Fitting a minibinder to a bacterial luciferase-like protein

The target is a bacterial luciferase-like domain-containing protein. The site of interest spans several beta strands and their neighboring helices and loops, mixing hydrophobic and charged side chains.

Target sequence: MEVSATGPRVIGAAARHAERIMFALGADPERIEWGIEIARDARVAAGHDPDELAYGAYVNVVCHSDLDRARDLVRGGLSTFARFSVMHGEVVGPVSDTQREVMNELHEKYDMKSHTRADSQQASVLTPDFVDSYAIVGNPEVCIERVRTLEALGLDKLIFVGATMGTNRDIAEQSDALIRDEVLPSLAH

The starting minibinder, 63 residues long: MKKKFYLNSNVVTDEELEEIKKNYGKEISEDDFAAILEHMHKGGKVVAVPEDEDSDDLKFLVY

Predicted starting complex, target first:
Amino acid sequence: MEVSATGPRVIGAAARHAERIMFALGADPERIEWGIEIARDARVAAGHDPDELAYGAYVNVVCHSDLDRARDLVRGGLSTFARFSVMHGEVVGPVSDTQREVMNELHEKYDMKSHTRADSQQASVLTPDFVDSYAIVGNPEVCIERVRTLEALGLDKLIFVGATMGTNRDIAEQSDALIRDEVLPSLAH
Amino acid sequence: MKKKFYLNSNVVTDEELEEIKKNYGKEISEDDFAAILEHMHKGGKVVAVPEDEDSDDLKFLVY
Repeated sequence: MEVSATGPRVIGAAARHAERIMFALGADPERIEWGIEIARDARVAAGHDPDELAYGAYVNVVCHSDLDRARDLVRGGLSTFARFSVMHGEVVGPVSDTQREVMNELHEKYDMKSHTRADSQQASVLTPDFVDSYAIVGNPEVCIERVRTLEALGLDKLIFVGATMGTNRDIAEQSDALIRDEVLPSLAH
Repeated sequence: MKKKFYLNSNVVTDEELEEIKKNYGKEISEDDFAAILEHMHKGGKVVAVPEDEDSDDLKFLVY
């Protein structure tokens, strides 16, 4: 049984009952380490072996040499996943000061959605620096390196969430091809 | 331990996107993040689309 989790209560429950936790915390090693620490503490507290749990994650990935275009293609899907960490007005997990500012602004824009419906640039809240840290964007070498960093934390399952649907299809197809043909094969070794 | 790395691709034609909007997607609110994550965990896809033609608000379709 595998359980997806974003917050400390769900991570703790999954740690007691699941065989793998699938984190939705972004492609940020510090946030993933935070989730693993909660899970290990919950297992110890329940009298379980903290090492008998497997870990994975969902990470937003666009693989392209044109970095500005990759950022544009990932922003929509990334905003969805980033919202999971702030949906109730409090940022969940460790974040830098700049990540916190972006997440708070994202939450404010979401909260206004039911009141105004006129706000025109939801994904533009995500700065390039936020996209670069919270998602994986870059050429194949960059993508492989970022995934290796996450794998080294103890993750054995990753689901790469590709480019946002409805964006530039040609660039999204190029990204998917690079992931299938270069990134994934390199990571199999 | 065997690695399990997968691409969940959202590349679709314009025709496929319109079919998804009409025939396949279950709408999920942004507040229902647990259901979104569980759907993706099962190998499903999540698509963000405008809530209506004039809106910058998004809704999520699962398929």

All structures and binding outcomes here are computed, not measured in the lab. Mutations always refer to the binder, and each variant is built on the best design so far and compared with it.

The first variant combines K3F, F5Y, L37V and E51A. The starting design has no reliable placement on the target, so the old residues have no known partners. Predicted affinity falls. The variant is not reliably placed either, leaving no contacts to explain why.

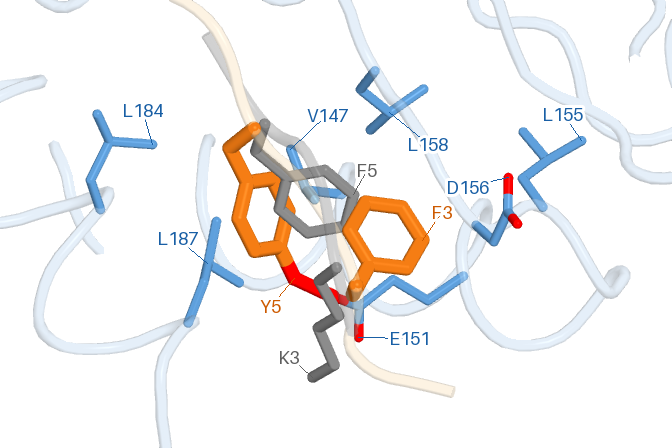
F5Y and K3F near target E151, L158 and L187, with old side chains in gray, new ones in orange and target residues in blue. Here and below, any dashes link polar atoms that lie close in one sampled model; the discussion ignores those that don't recur across predictions.

Next come K3L, V11D, E30D and M40L, again at positions without established contacts. This set is predicted to bind more weakly, and no convincing complex emerges to show the cause.

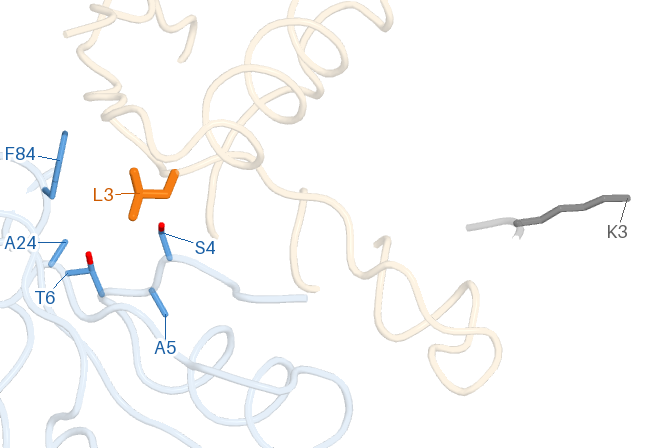
K3L near target S4, T6 and F84, with the two binders superimposed.

N8M and three mutations in the second helix, A34D, I36V and H41D, also replace residues with no known partners. Together they are predicted to be neutral. The binder's position remains uncertain.

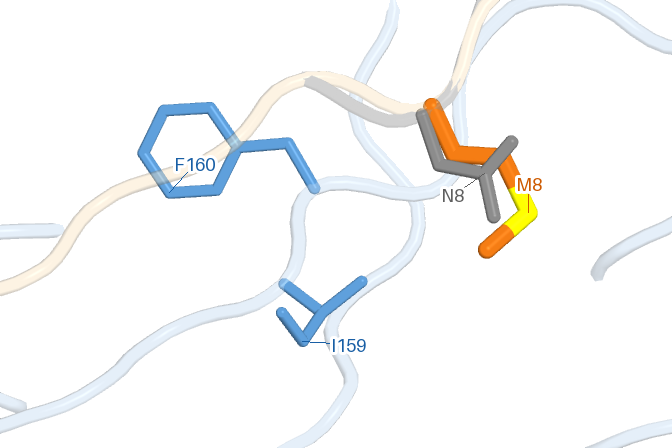
N8M beside target I159 and F160.

Another variant pairs H41D with Y6S in the first strand, where contacts are equally undefined. It is predicted to bind far more tightly and becomes the best design so far.

The binder now has a well-defined position. The backbone of S6 hydrogen-bonds to those of target L158 and F160, pairing strand with strand. D41 forms a salt bridge and a backbone hydrogen bond with target K157, despite lying against the like-charged E2. H41D brought no gain in its earlier company, so a plausible reading is that the small serine lets the strands meet.

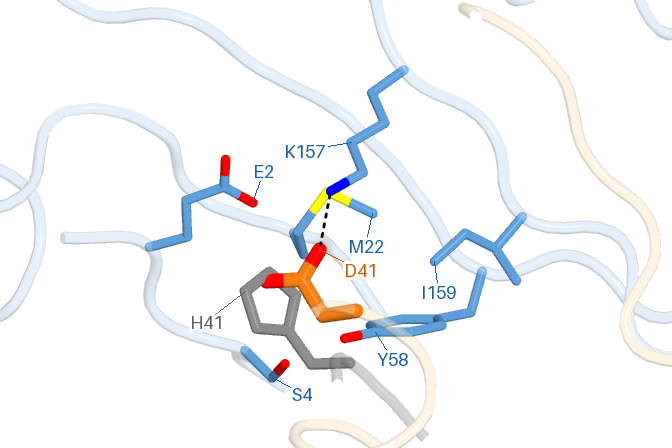
H41D among target E2, Y58 and K157.

S6Y restores tyrosine at the position paired with target L158 and F160, while Y63F alters a residue with no consistent target contact. Predicted affinity falls sharply, and the defined complex is lost. D41 is still present, so it is not enough here, and crowding by the tyrosine is the likelier cause.

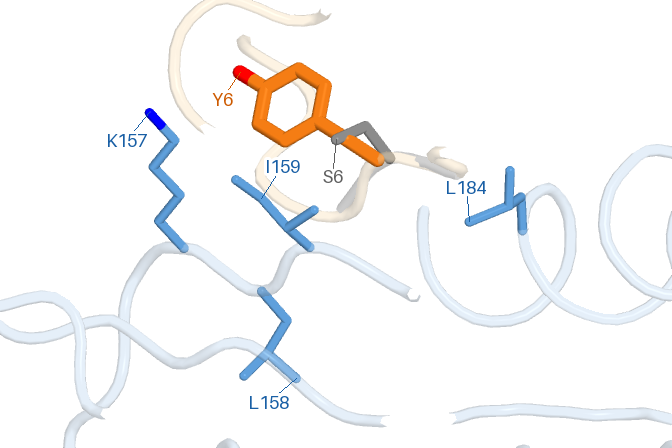
S6Y near target K157, L158 and I159.

K4M, L7N, L37Q and D41Q all change interface residues. K4 forms a salt bridge with target E151, L7 rests on F160 and I179, L37 lies against Y58 and F81, and D41 pairs with K157. The variant underperforms badly in silico and has no dependable placement. Putting polar amides into two greasy contacts may be costly, though the lost charges could also matter.

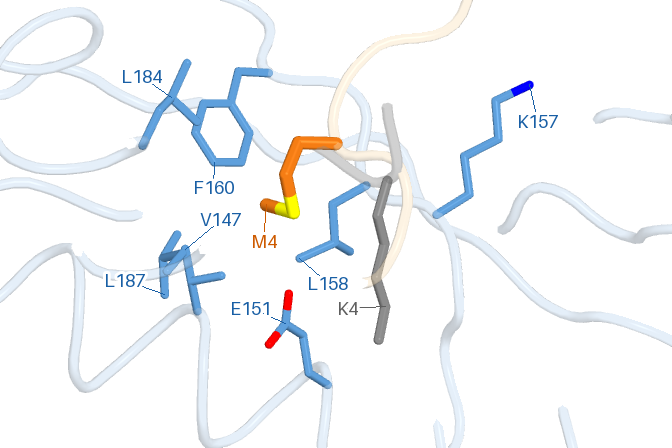
K4M near target E151, K157 and L158.

S6L changes the strand-pairing serine, and P50W replaces a proline that grazes target G166. The pair is predicted to be strongly deleterious, with no clear binding mode. Tryptophan may contribute, but leucine, like tyrosine, could simply be too large for position 6.

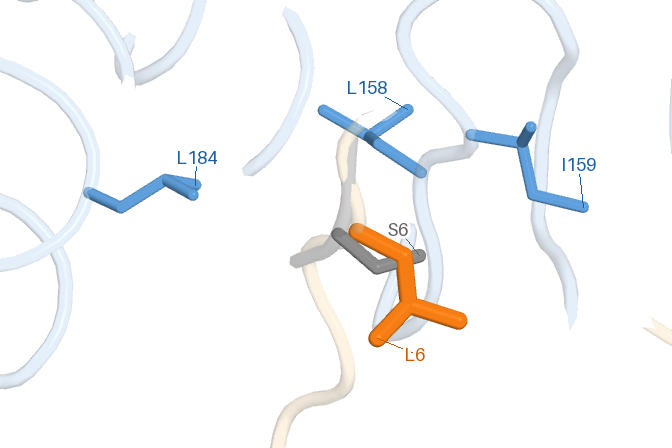
S6L beside target L158, I159 and L184.

Now S9V, V11I, D41K and A48G are combined. S9 hydrogen-bonds to target D176, V11 sits on M165, A172 and E173, D41 pairs with K157, and A48 brushes T164. The result is predicted to bind far more weakly, and its position becomes uncertain. A lysine facing target K157 would turn attraction into repulsion, one possible cause among the four changes.

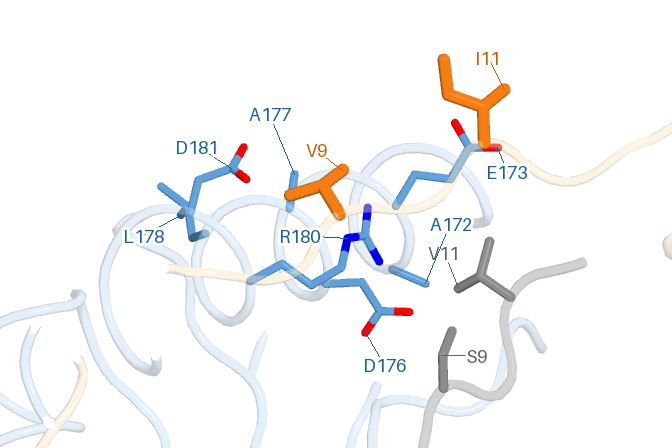
V11I and S9V near target A172, E173 and D176, with the two binders superimposed.

K4L and S9Y replace the residues that bond to target E151 and D176, and come with A34D and I36V, at positions with no lasting contact. Predicted affinity rises steeply, and all four are carried forward.

L4 keeps the backbone bond to target L158, adds one to D156 and leans on K157, while binder K3 takes over the salt bridge to E151. Y9 lies across target V161, G162 and T164, D34 touches F84, and V36 stays clear. Longer strand pairing and the tyrosine's broad surface probably outweigh the losses, which include binder F5's contacts with target V147 and F160. No single mutation can claim the gain.

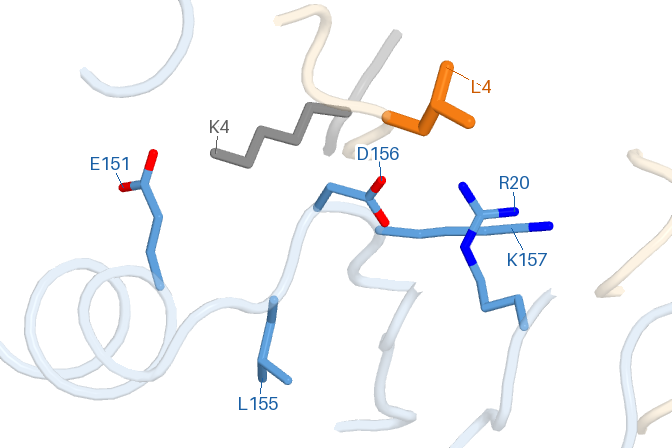
K4L near target E151, D156 and K157.

N8L alters a residue whose backbone pairs with target F160 and G162, and V47D one that rests on M165. They are predicted to impair binding severely, leaving no trustworthy complex. Leucine can still make backbone bonds, so the cause is unclear, but aspartate would be a poor neighbor for methionine.

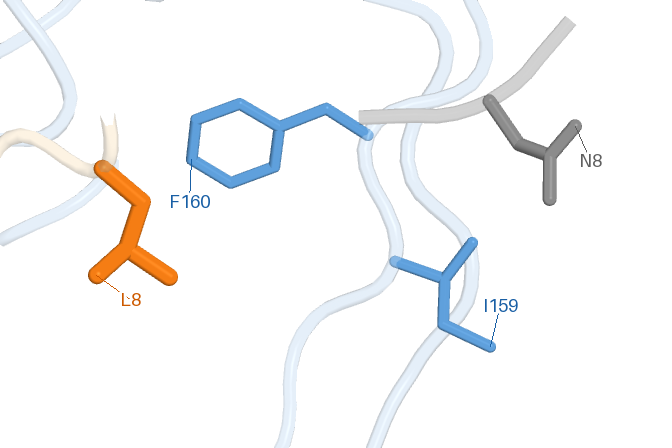
N8L beside target I159 and F160.

E30F and D57E change two acids that form salt bridges with target R83, and E30 also hydrogen-bonds to T80. The variant is predicted to bind much more weakly and no longer docks convincingly. Phenylalanine can make neither polar interaction, which seems a greater disturbance than lengthening an acid.

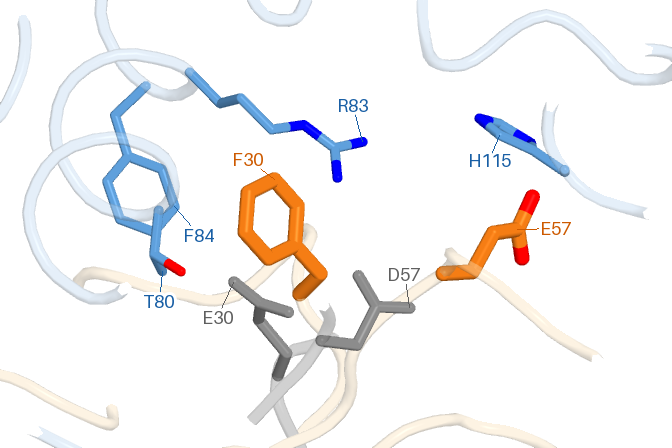
E30F and D57E near target T80, R83 and F84.

The next set is L4W, N10T, D34W and L37S. L4 leans on target K157, N10 skims M165, D34 touches F84, and L37 nestles among S4, Y58, F81 and F84. Predicted affinity drops a long way, with no settled placement. Serine would probably leave a gap among the aromatic rings, and the tryptophans may not fit.

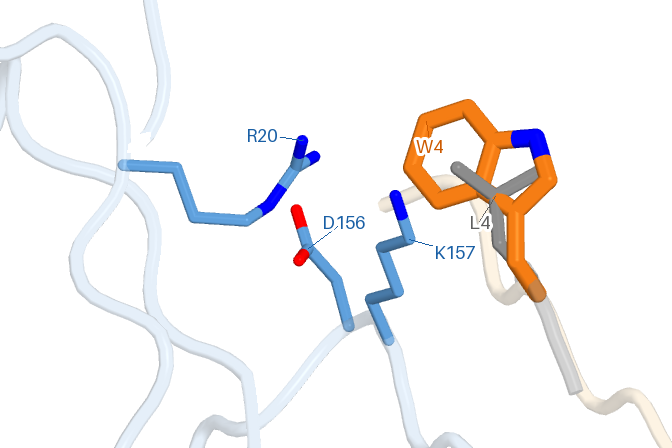
L4W near target R20, D156 and K157.

In L4S, V11A, D41L and L58M, the old residues respectively touch target K157, M165 and A172, Y58 and K157, and T164. The combination is predicted to be highly deleterious, and the interface is no longer well defined. Two side chains shrink and position 41 loses its polar group, so the damage may be shared.

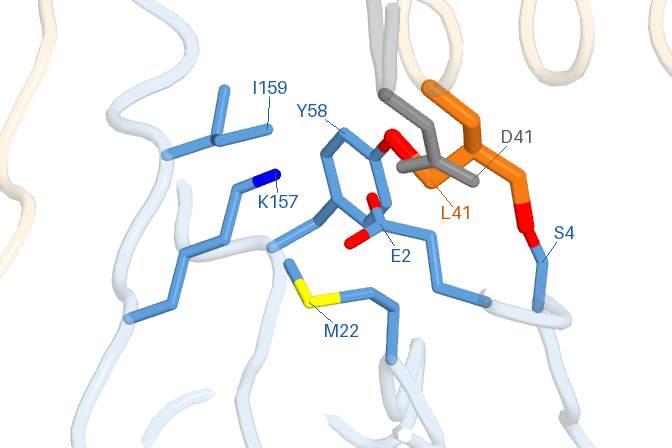
D41L among target E2, Y58 and K157.

L7V, T13S, F33Y and V49I are chemically conservative. L7 lies on target F160 and I179, T13 grazes R169, F33 sits against T80, F81 and F84, and V49 touches M165. The variant underperforms by a wide margin in silico, without a credible placement. The hydrophobic contacts may be sensitive to even a shorter branch or an added hydroxyl.

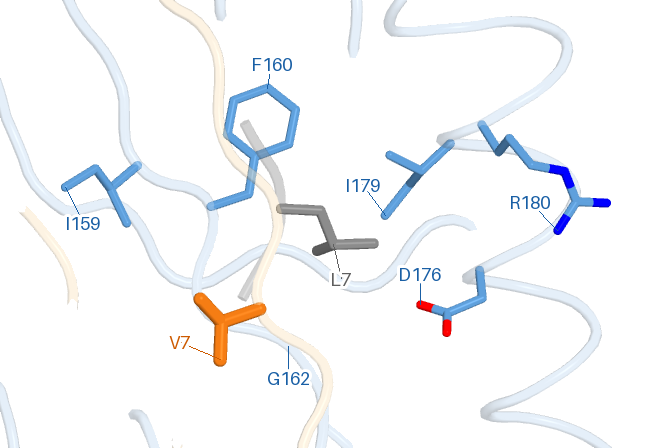
L7V near target F160, I179 and R180.

Y24S and D54N change loop residues with no regular target contact. They come with D57S, which removes a salt bridge to target R83, and L58N, at a residue resting on T164. The set is predicted to improve binding and is kept.

N58 now hydrogen-bonds to target T80 and the backbone of G76, which leucine's side chain cannot do. S57 only brushes target R83 and K113, N54 grazes Q121, and S24 stays away. Binder V11, P50 and D56 gain contacts with target A163, M165 and S79, respectively. The new hydrogen bonds are a plausible source of the gain, and the salt bridge at position 57 appears dispensable in this combination.

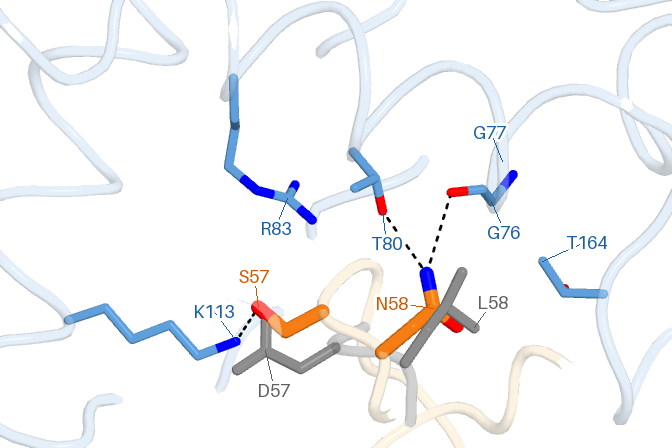
L58N and D57S near target G76, T80 and R83.

N8V, F33M, D34M and N58Q revisit several contacts. N8 pairs with the target strand, F33 and D34 touch F84, and N58 bonds to G76 and T80. Predicted affinity falls substantially, and the binder's position is again uncertain. Losing the aromatic ring or lengthening the amide could be responsible, but neither is tested alone.

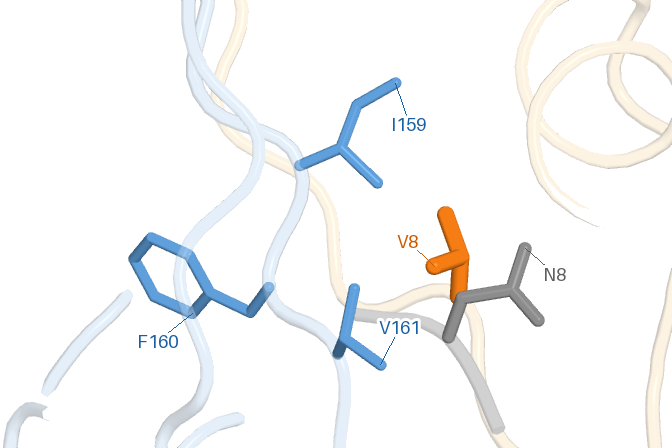
N8V beside target I159, F160 and V161.

The best design overall carries K4L, Y6S, S9Y, Y24S, A34D, I36V, H41D, D54N, D57S and L58N. It has a confidently modelled interface and is predicted to bind far more tightly than the start.

Its sequence: MKKLFSLNYNVVTDEELEEIKKNSGKEISEDDFDAVLEHMDKGGKVVAVPEDENSDSNKFLVY

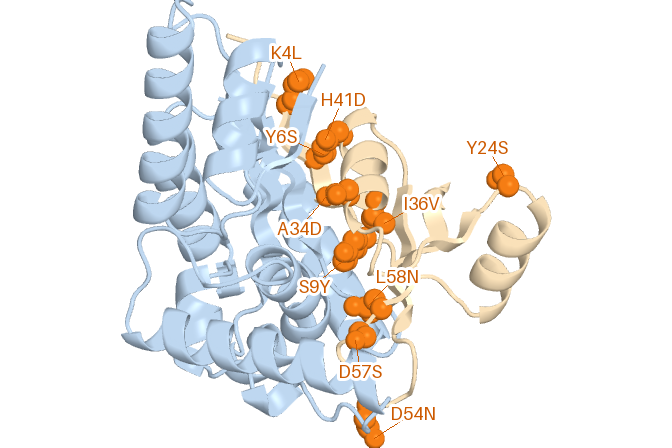
The whole final complex, with the target in pale blue, the binder in pale orange and side chains that differ from the start as orange spheres.

For this target, the predictions favor a binder strand whose backbone at positions 4, 6 and 8 pairs with target D156, L158, F160 and G162. The best-supported side-chain preference is a small residue, serine, at position 6. Around it, the models favor hydrophobic F5 and L7 against target L158, L187, F160 and I179, with Y9 over V161 to T164. Binder F33 and L37 cover the aromatic patch at target F81 and F84, while V11, V47 and V49 gather around M165.

The favored polar contacts are binder K3 with target E151, E30 with T80 and R83, D41 with Y58 and K157, and N58 with G76 and T80. The predictions argue against bulk at position 6, shorter or polar side chains at 7, 33 and 37, a charge at 47, and giving up the acids at 30 and 41. Since every variant changes several residues, these are leads to test one at a time.